Nanobody design against a DUF5753 domain-containing protein

The target is a DUF5753 domain-containing protein from Oomycota.

Target sequence, possibly one domain of the protein: MVHYTLAGRVSSEEYAICDRLLDIMAAILPDCQITKLPSRTDRWPNDAAKLMRLYGFNLPTSSNLVISDVAIWTDTGRLLCSDVDTFSTFVGRNYGVQLDLTEAEVLLYIKANVDELRRQEQQAGDMAT

Starting nanobody, numbered sequentially rather than by an antibody scheme: QVQLQESGGGLVQAGGSLTLSCAVSGLTFSRYAMGWFRQAPGKEREFVAAIQSSGQIAYYTDSVKGRFTISRDNAKNTVFLQMNSLKPEDTAVYYCAALRSSSFSRLIRPENADYWGQGTQVTVSS

Folding the sequences together gives this model.
């Protein structure tokens, strides 16, 4: 039983593609659990910094700013990957997962993820009032 | 010297099929994403399909998904484009490209290609 966590900038193509890869993997693997931690673009730099401090893993940076759009790790707390290429290679090698995408599909997945995060944030705000 | 050599172009009737091939030499093929672009007369070169260096993710322009399939054979340093259900609007010169980037948004832009082939003509008659 393995638990995968995906965190990332919700409006990025990298998050959308990794999200799709995780969903496909979970549908194939009965013992796989998924947690998704999307961040708004304005929050992601701070959220990524918190993850690096909390788990002690490194994400690519430029001028002290995180430049990766995703982080994927397992229940051991160890970073598995921070980009689509590494993650797609991992899921392909270990589980045979492959993915064919169009521009319209990538944009649709981004929109769906952004809309869902917005709905969740609105619900949380409504509960606080 | 890096060389990309396309083959497989030709004349085909609408609804027909063609397979394009691109043989690559002079680079470490497994480190490159590969793409197919096309240029119709009087138009800009446009993205058709791309495949990550590992072969795990393939990308397509919207108008060819379901009809075209990109694949690669890293042992033979070759990328393929299987084109089915061809339409007259698919008529173009098809170019093979090698790219170091794997980002979707960069793969679809011709200005990001590191190397190009000479092109092969595909003509689809109605």
């Amino acid at each position: 039983m393995v638990h995968y966590t995906l965190a990332g900038r919700v409006s990025s193509e990298e998050y959308a593609i990794c999200d799709r890869l995780l969903d496909i993997m979970a549908a194939i693997l009965p013992d796989c659990q998924i947690t998704k931690l999307p961040s708004r673009t304005d929050r992601w730099p701070n959220d990524a910094a918190k993850l690096m401090r909390l788990y002690g893993f490194n994400l690519p940076t430029s001028s002290n700013l995180v430049i990766s759009d995703v982080a994927i790790w397992t229940d051991t707390g160890r970073l598995l990957c921070s980009d689509v290429d590494t993650f797609s290679t991992f899921v392909g090698r270990n589980y045979g997962v492959q993915l064919d995408l169009t521009e319209a599909e990538v944009l649709l997945y981004i929109k769906a993820n952004v809309d869902e995060l917005r709905r969740q944030e609105q619900q949380a705000g409504d509960m606080a009032t | 010297q890096v060389q990309l050599q396309e083959s497989g172009g030709g004349l085909v009737q609408a609804g027909g099929s063609l397979t394009l091939s691109c043989a690559v030499s002079g680079l470490t093929f497994s480190r490159y994403a590969m793409g197919w672009f096309r240029q119709a007369p009087g138009k800009e070169r446009e993205f058709v399909a791309a495949i990550q260096s590992s072969g795990q993710i393939a990308y397509y322009t919207d108008s060819v998904k379901g009809r075209f399939t990109i694949s690669r054979d890293n042992a033979k340093n070759t990328v393929f484009l299987q084109m089915n259900s061809l339409k007259p609007e698919d008529t173009a010169v098809y170019y093979c490209a090698a790219l170091r980037s794997s980002s979707f948004s960069r793969l679809i832009r011709p200005e990001n290609a590191d190397y190009w082939g000479q092109g092969t003509q595909v003509t689809v008659s109605s």

All structures and binding effects described here are computed predictions, not measurements.

1. Gln56Phe, in the binder's CDR2, raises predicted affinity. Glutamine lies against target Ser88 and Gly92, whereas the ring covers Thr89, Gly92 and Arg93, keeping the backbone hydrogen bond to target Leu99. A flat face probably suits the helix surface left open by glycine. This variant becomes the working design.

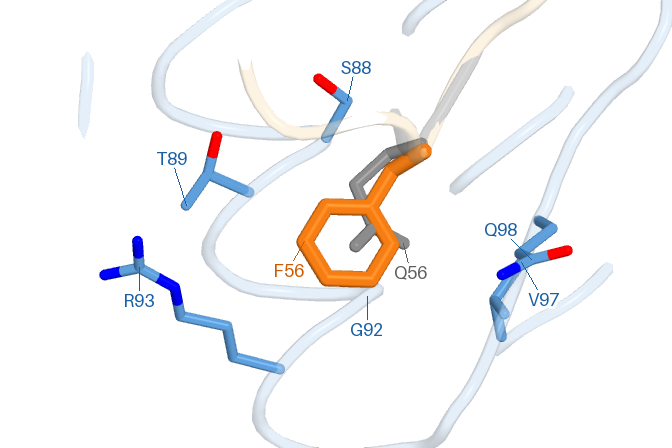
Gln56Phe, with the old side chain gray, the new one orange and target residues, including Thr89, Gly92 and Arg93, blue. These views use one predicted model apiece and draw its polar contacts as dashes; the discussion ignores those that don't recur across predictions.

2. Gly55Phe, one position earlier, has a negative predicted effect. Like glycine, the ring only grazes target Gln98, and binder Gln52 loses its hydrogen bond to target Ser88. The added bulk seems to find no useful partner, so Gly55 stays.

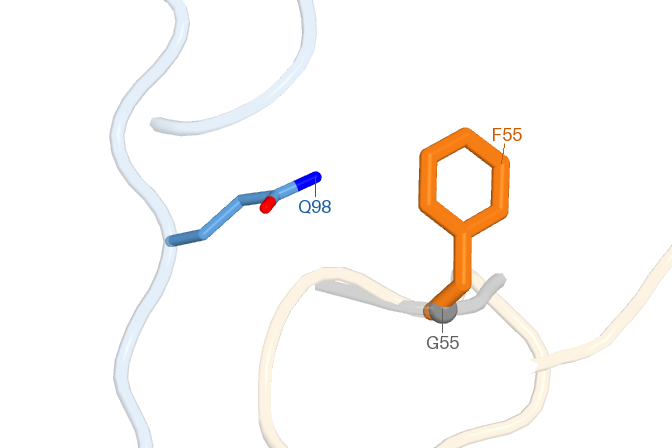
Gly55Phe beside target Gln98.

3. Phe56Gly gives a predicted loss. The backbone bond to target Leu99 survives, but the ring's contacts with Thr89, Gly92 and Arg93 disappear. Binder Ser54 now touches target Thr89, apparently without making up the difference.

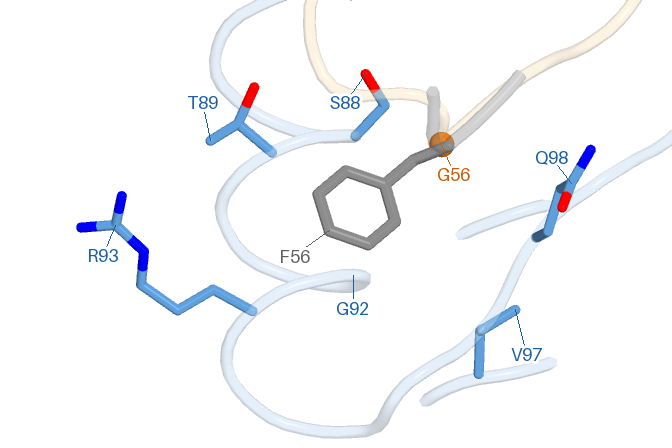
Phe56Gly with target Thr89, Gly92 and Arg93.

4. With Phe56Leu, predicted affinity falls sharply. Leucine keeps the backbone bond and rests on target Ser88 and Gly92, giving up Thr89 and Arg93. Hydrophobicity alone appears insufficient, though the contacts do not explain why leucine costs more than glycine.

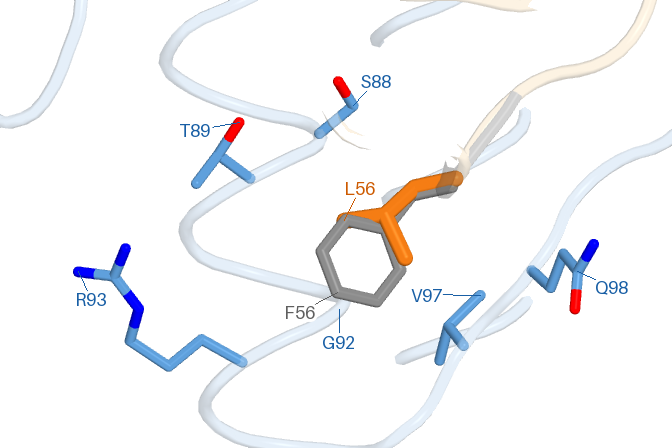
Phe56Leu with target Ser88, Thr89, Gly92 and Arg93.

5. The Phe56Asn variant is much less likely to bind, by the model. Asparagine makes a hydrogen bond to the backbone of target Val97 but abandons the packing along the helix. That polar contact seems a poor substitute for the ring, and Phe56 stays.

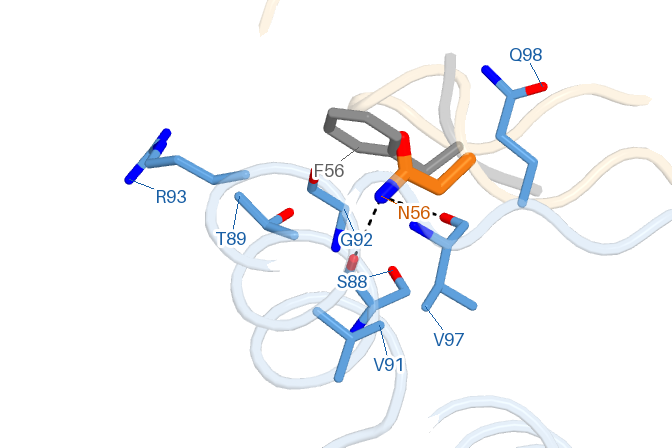
Phe56Asn near target Gly92, Arg93 and Val97.

6. Gly55His + Phe56His produces a large predicted loss. His55 hardly reaches target Gln98, while His56 sits on target Ser88 and Gly92, missing Thr89 and Arg93 as leucine does. The cost cannot be divided between the changes, and neither is kept.

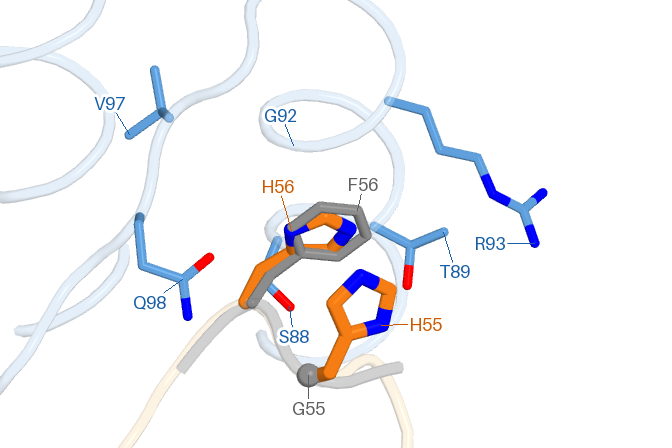
Gly55His + Phe56His with target Ser88, Gly92 and Gln98.

7. For Tyr59His, in CDR2, the predicted effect is negative. Tyrosine touches target Ile17 and Leu101, but histidine reaches only Leu101, suggesting that this nonpolar patch prefers the larger ring. Binder Gln52 also loses its hydrogen bonds to target Asp85 and Ser88, while binder Ser54 gains one to Ser88. Tyr59 stays.

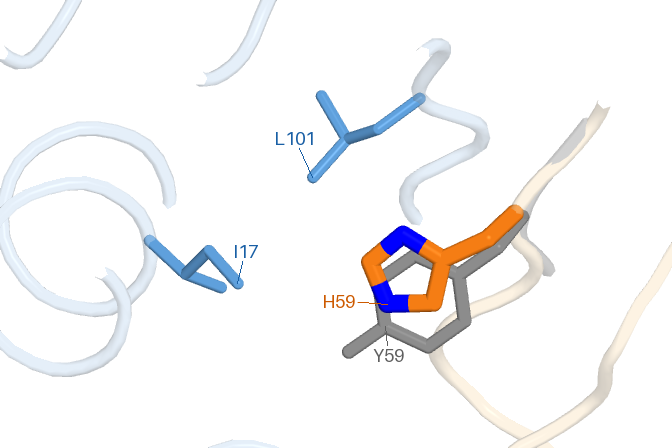
Tyr59His beside target Ile17 and Leu101.

8. Phe56Glu lowers predicted affinity steeply. The model cannot place this variant reliably, so its contacts are unknown. Putting a charge where the ring covered the target helix is plausibly costly.

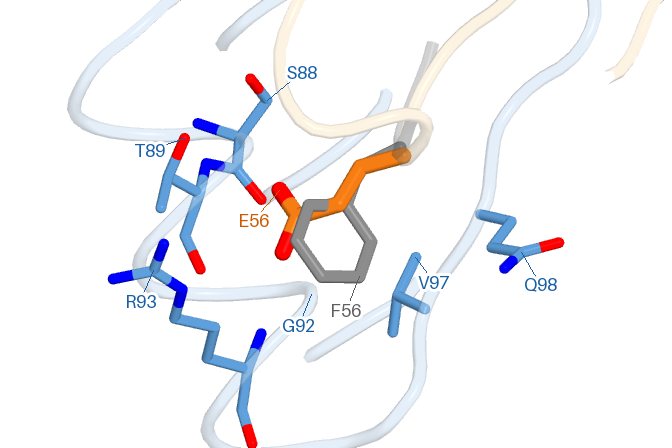
Phe56Glu, laid onto the working design's pose, with target Thr89, Gly92 and Arg93.

9. Ala58Lys, in CDR2, brings a predicted gain. The backbone still pairs with target Leu99 and Leu101, and the longer side chain now lies against Asp100 between them. A positive charge may suit that acidic neighbour, although no salt bridge is modelled. Binder Phe104 also picks up contact with target Thr102. Lys58 joins Phe56 in the working design.

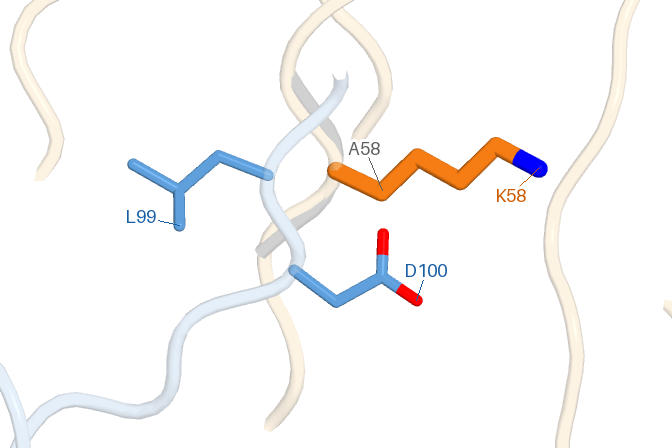
Ala58Lys beside target Leu99 and Asp100.

10. Ile108Leu, in CDR3, leaves predicted affinity about level. Leucine settles against target Glu103, which isoleucine only brushes, while binder Lys65 loses contact with target Asp100. These differences may offset each other, and Ile108 stays.

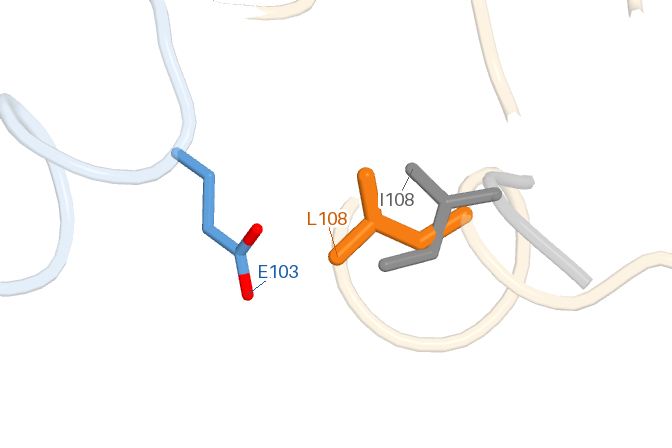
Ile108Leu beside target Glu103.

11. Ile57His, in CDR2, makes the nanobody far less likely to bind, by the model. Isoleucine rests against target Ser88, whereas the variant has no dependable pose. The surroundings include target Ile17, Leu21, Val84 and Leu99, a greasy setting that may reject a polar ring. The change is dropped.

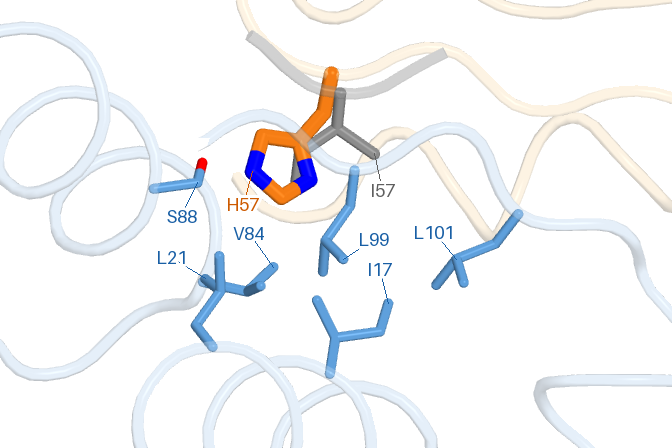
Ile57His with target Ile17, Leu21, Val84, Ser88 and Leu99.

12. Phe56Tyr + Ser105Gly, spanning CDR2 and CDR3, has a negative predicted effect. Tyrosine preserves the contacts of phenylalanine, but glycine loses the hydrogen bonds from serine to target Glu13. The pose shifts, and despite new framework contacts, binder Phe104 and Ser102 lose their bonds to target Glu13 and Asp85, respectively. The contacts point toward position 105, though this pair cannot establish that. Neither change is kept.

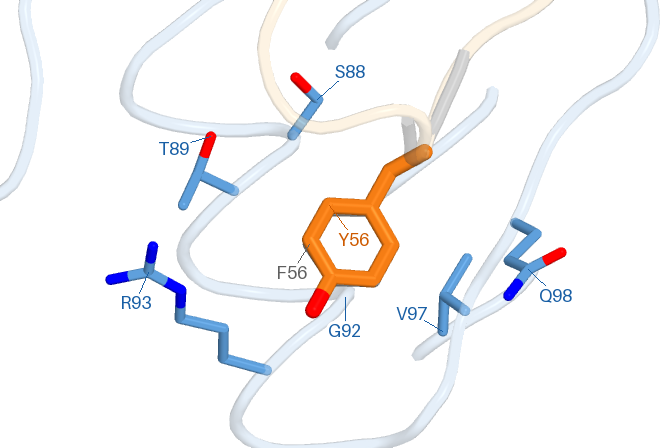
Phe56Tyr with target Thr89, Gly92 and Arg93.

13. The predicted effect of Ser103Asn, in CDR3, is roughly neutral. Asparagine makes fuller contact with target Glu13 than serine does, but forms no hydrogen bond with it. Touching this acidic residue seems to add little by itself, and Ser103 stays.

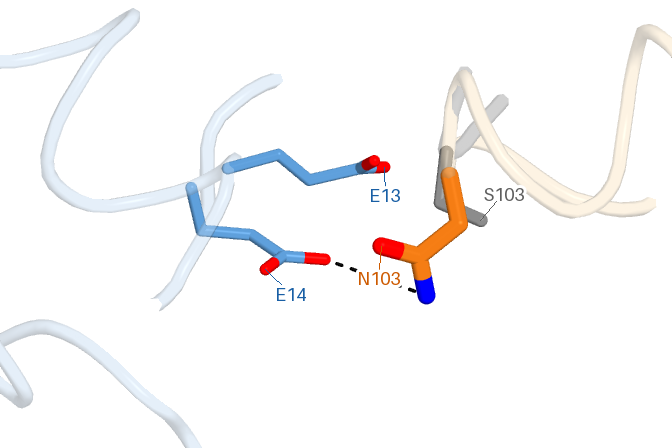
Ser103Asn near target Glu13 and Glu14.

14. Predicted affinity falls with Ser105Gly alone. Serine bonds to target Glu13 through both side chain and backbone, while glycine scarcely touches it. The hydroxyl probably helps hold the loop against the carboxylate, and its removal could also account for the loss in variant 12. Ser105 is retained.

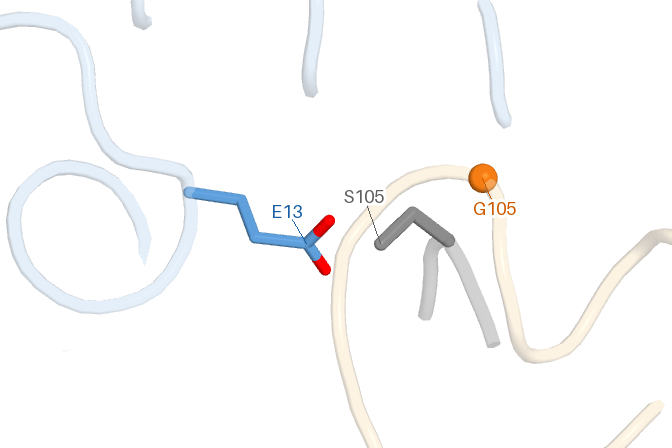
Ser105Gly beside target Glu13.

15. Ser103Val yields no clear predicted gain or loss. Valine, like serine, only skims target Glu13, and binder Asp62 loses a hydrogen bond to the backbone of target Ala104. A small nonpolar group appears to offer this acidic patch nothing, and the working design is unchanged.

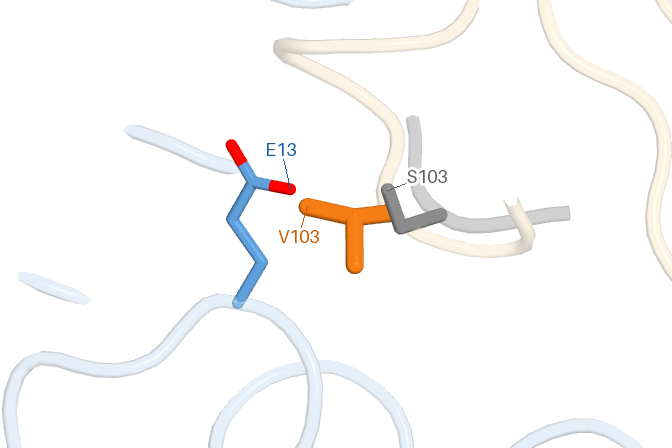
Ser103Val beside target Glu13.

16. Gln52Glu + Phe104Tyr, in CDR2 and CDR3, has a strongly negative predicted effect. Gln52 hydrogen-bonds to target Asp85 and Ser88, whereas glutamate puts a like charge beside Asp85, which also loses its bond to binder Ser102. Tyr104 keeps contact with target Glu103 and Val106, trades packing against Thr102 for Glu13, and bonds to the Glu103 backbone. Repulsion is the likelier cause, but neither change is tested alone, and both are dropped.

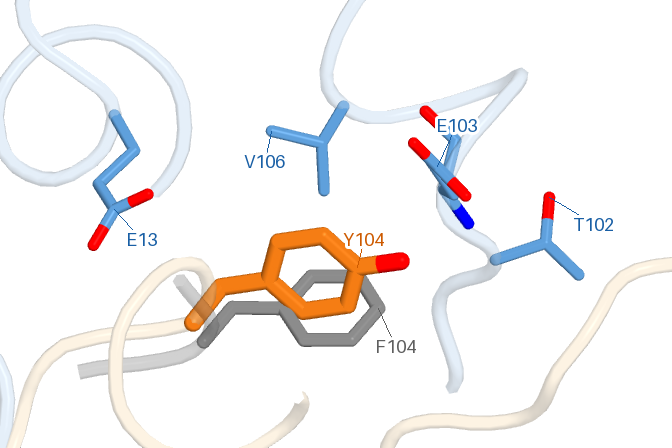
Phe104Tyr with target Glu13, Thr102, Glu103 and Val106.

17. With Ile57Leu + Ser103Arg, in CDR2 and CDR3, predicted affinity rises. Leucine keeps the contact with target Ser88 and also reaches nonpolar Ile17 and Leu99. Where serine only grazed target Glu13, arginine lies along Glu14 and forms a salt bridge with Asp69. Some contacts lapse, including the hydrogen bond from binder Ser102 to target Asp85. Better hydrophobic fit and charge pairing may both contribute, but their shares are unknown. Both changes are kept.

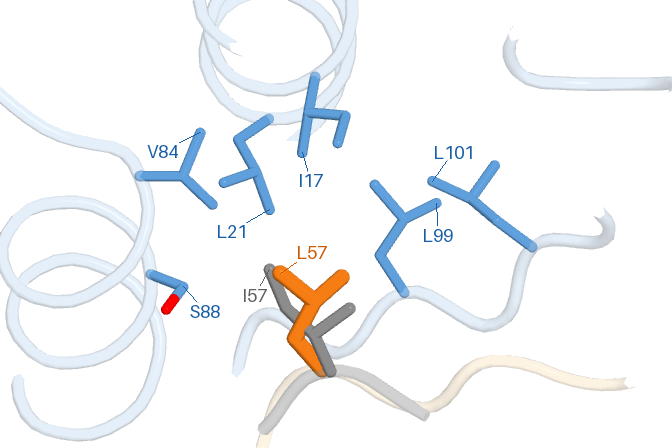
Ile57Leu with target Ile17, Ser88 and Leu99.

The best design overall carries Gln56Phe + Ile57Leu + Ala58Lys + Ser103Arg. By the model, it is far more likely to bind than the starting nanobody, and its interface is predicted with confidence.

Final sequence: QVQLQESGGGLVQAGGSLTLSCAVSGLTFSRYAMGWFRQAPGKEREFVAAIQSSGFLKYYTDSVKGRFTISRDNAKNTVFLQMNSLKPEDTAVYYCAALRSSRFSRLIRPENADYWGQGTQVTVSS

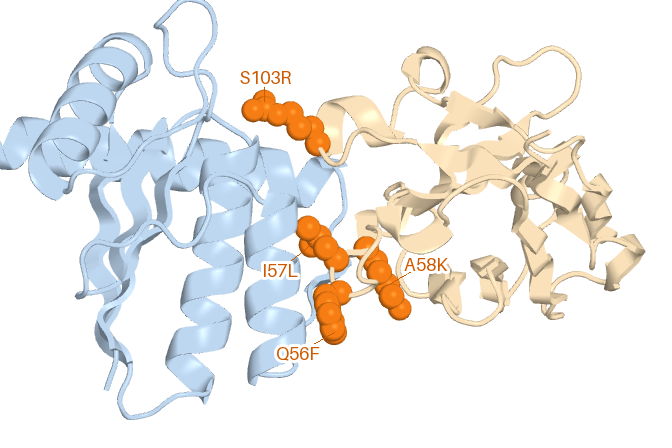
The whole final complex, with the target pale blue, the binder pale orange and side chains that differ from the start as orange spheres.

The predictions favor a binder whose backbone at positions 56, 58 and 60 pairs with the target strand at Leu99 and Leu101, with side chains fitted to the surrounding surface. Position 56 does best with phenylalanine over target Gly92 and Arg93; tyrosine makes similar contacts but is untested alone. Position 57 suits an aliphatic residue and position 59 a tyrosine, both facing the nonpolar area around target Ile17. Lysine at 58 improves on alanine beside target Asp100.

At the target's other acidic residues, the predictions favor hydrogen-bond donors and positive charge: binder Ser105 at Glu13, neutral Gln52 near Asp85, and possibly Arg103 at Asp69, whose gain is seen only alongside Leu57. Binder Phe104, Asp62 and Lys65 complete the interface along target residues 102 to 106, though none is varied alone.

The changes to avoid are small, aliphatic or strongly polar replacements at binder position 56, histidine at 57 or 59, bulk at 55, glycine at 105 and, probably, a negative charge at 52.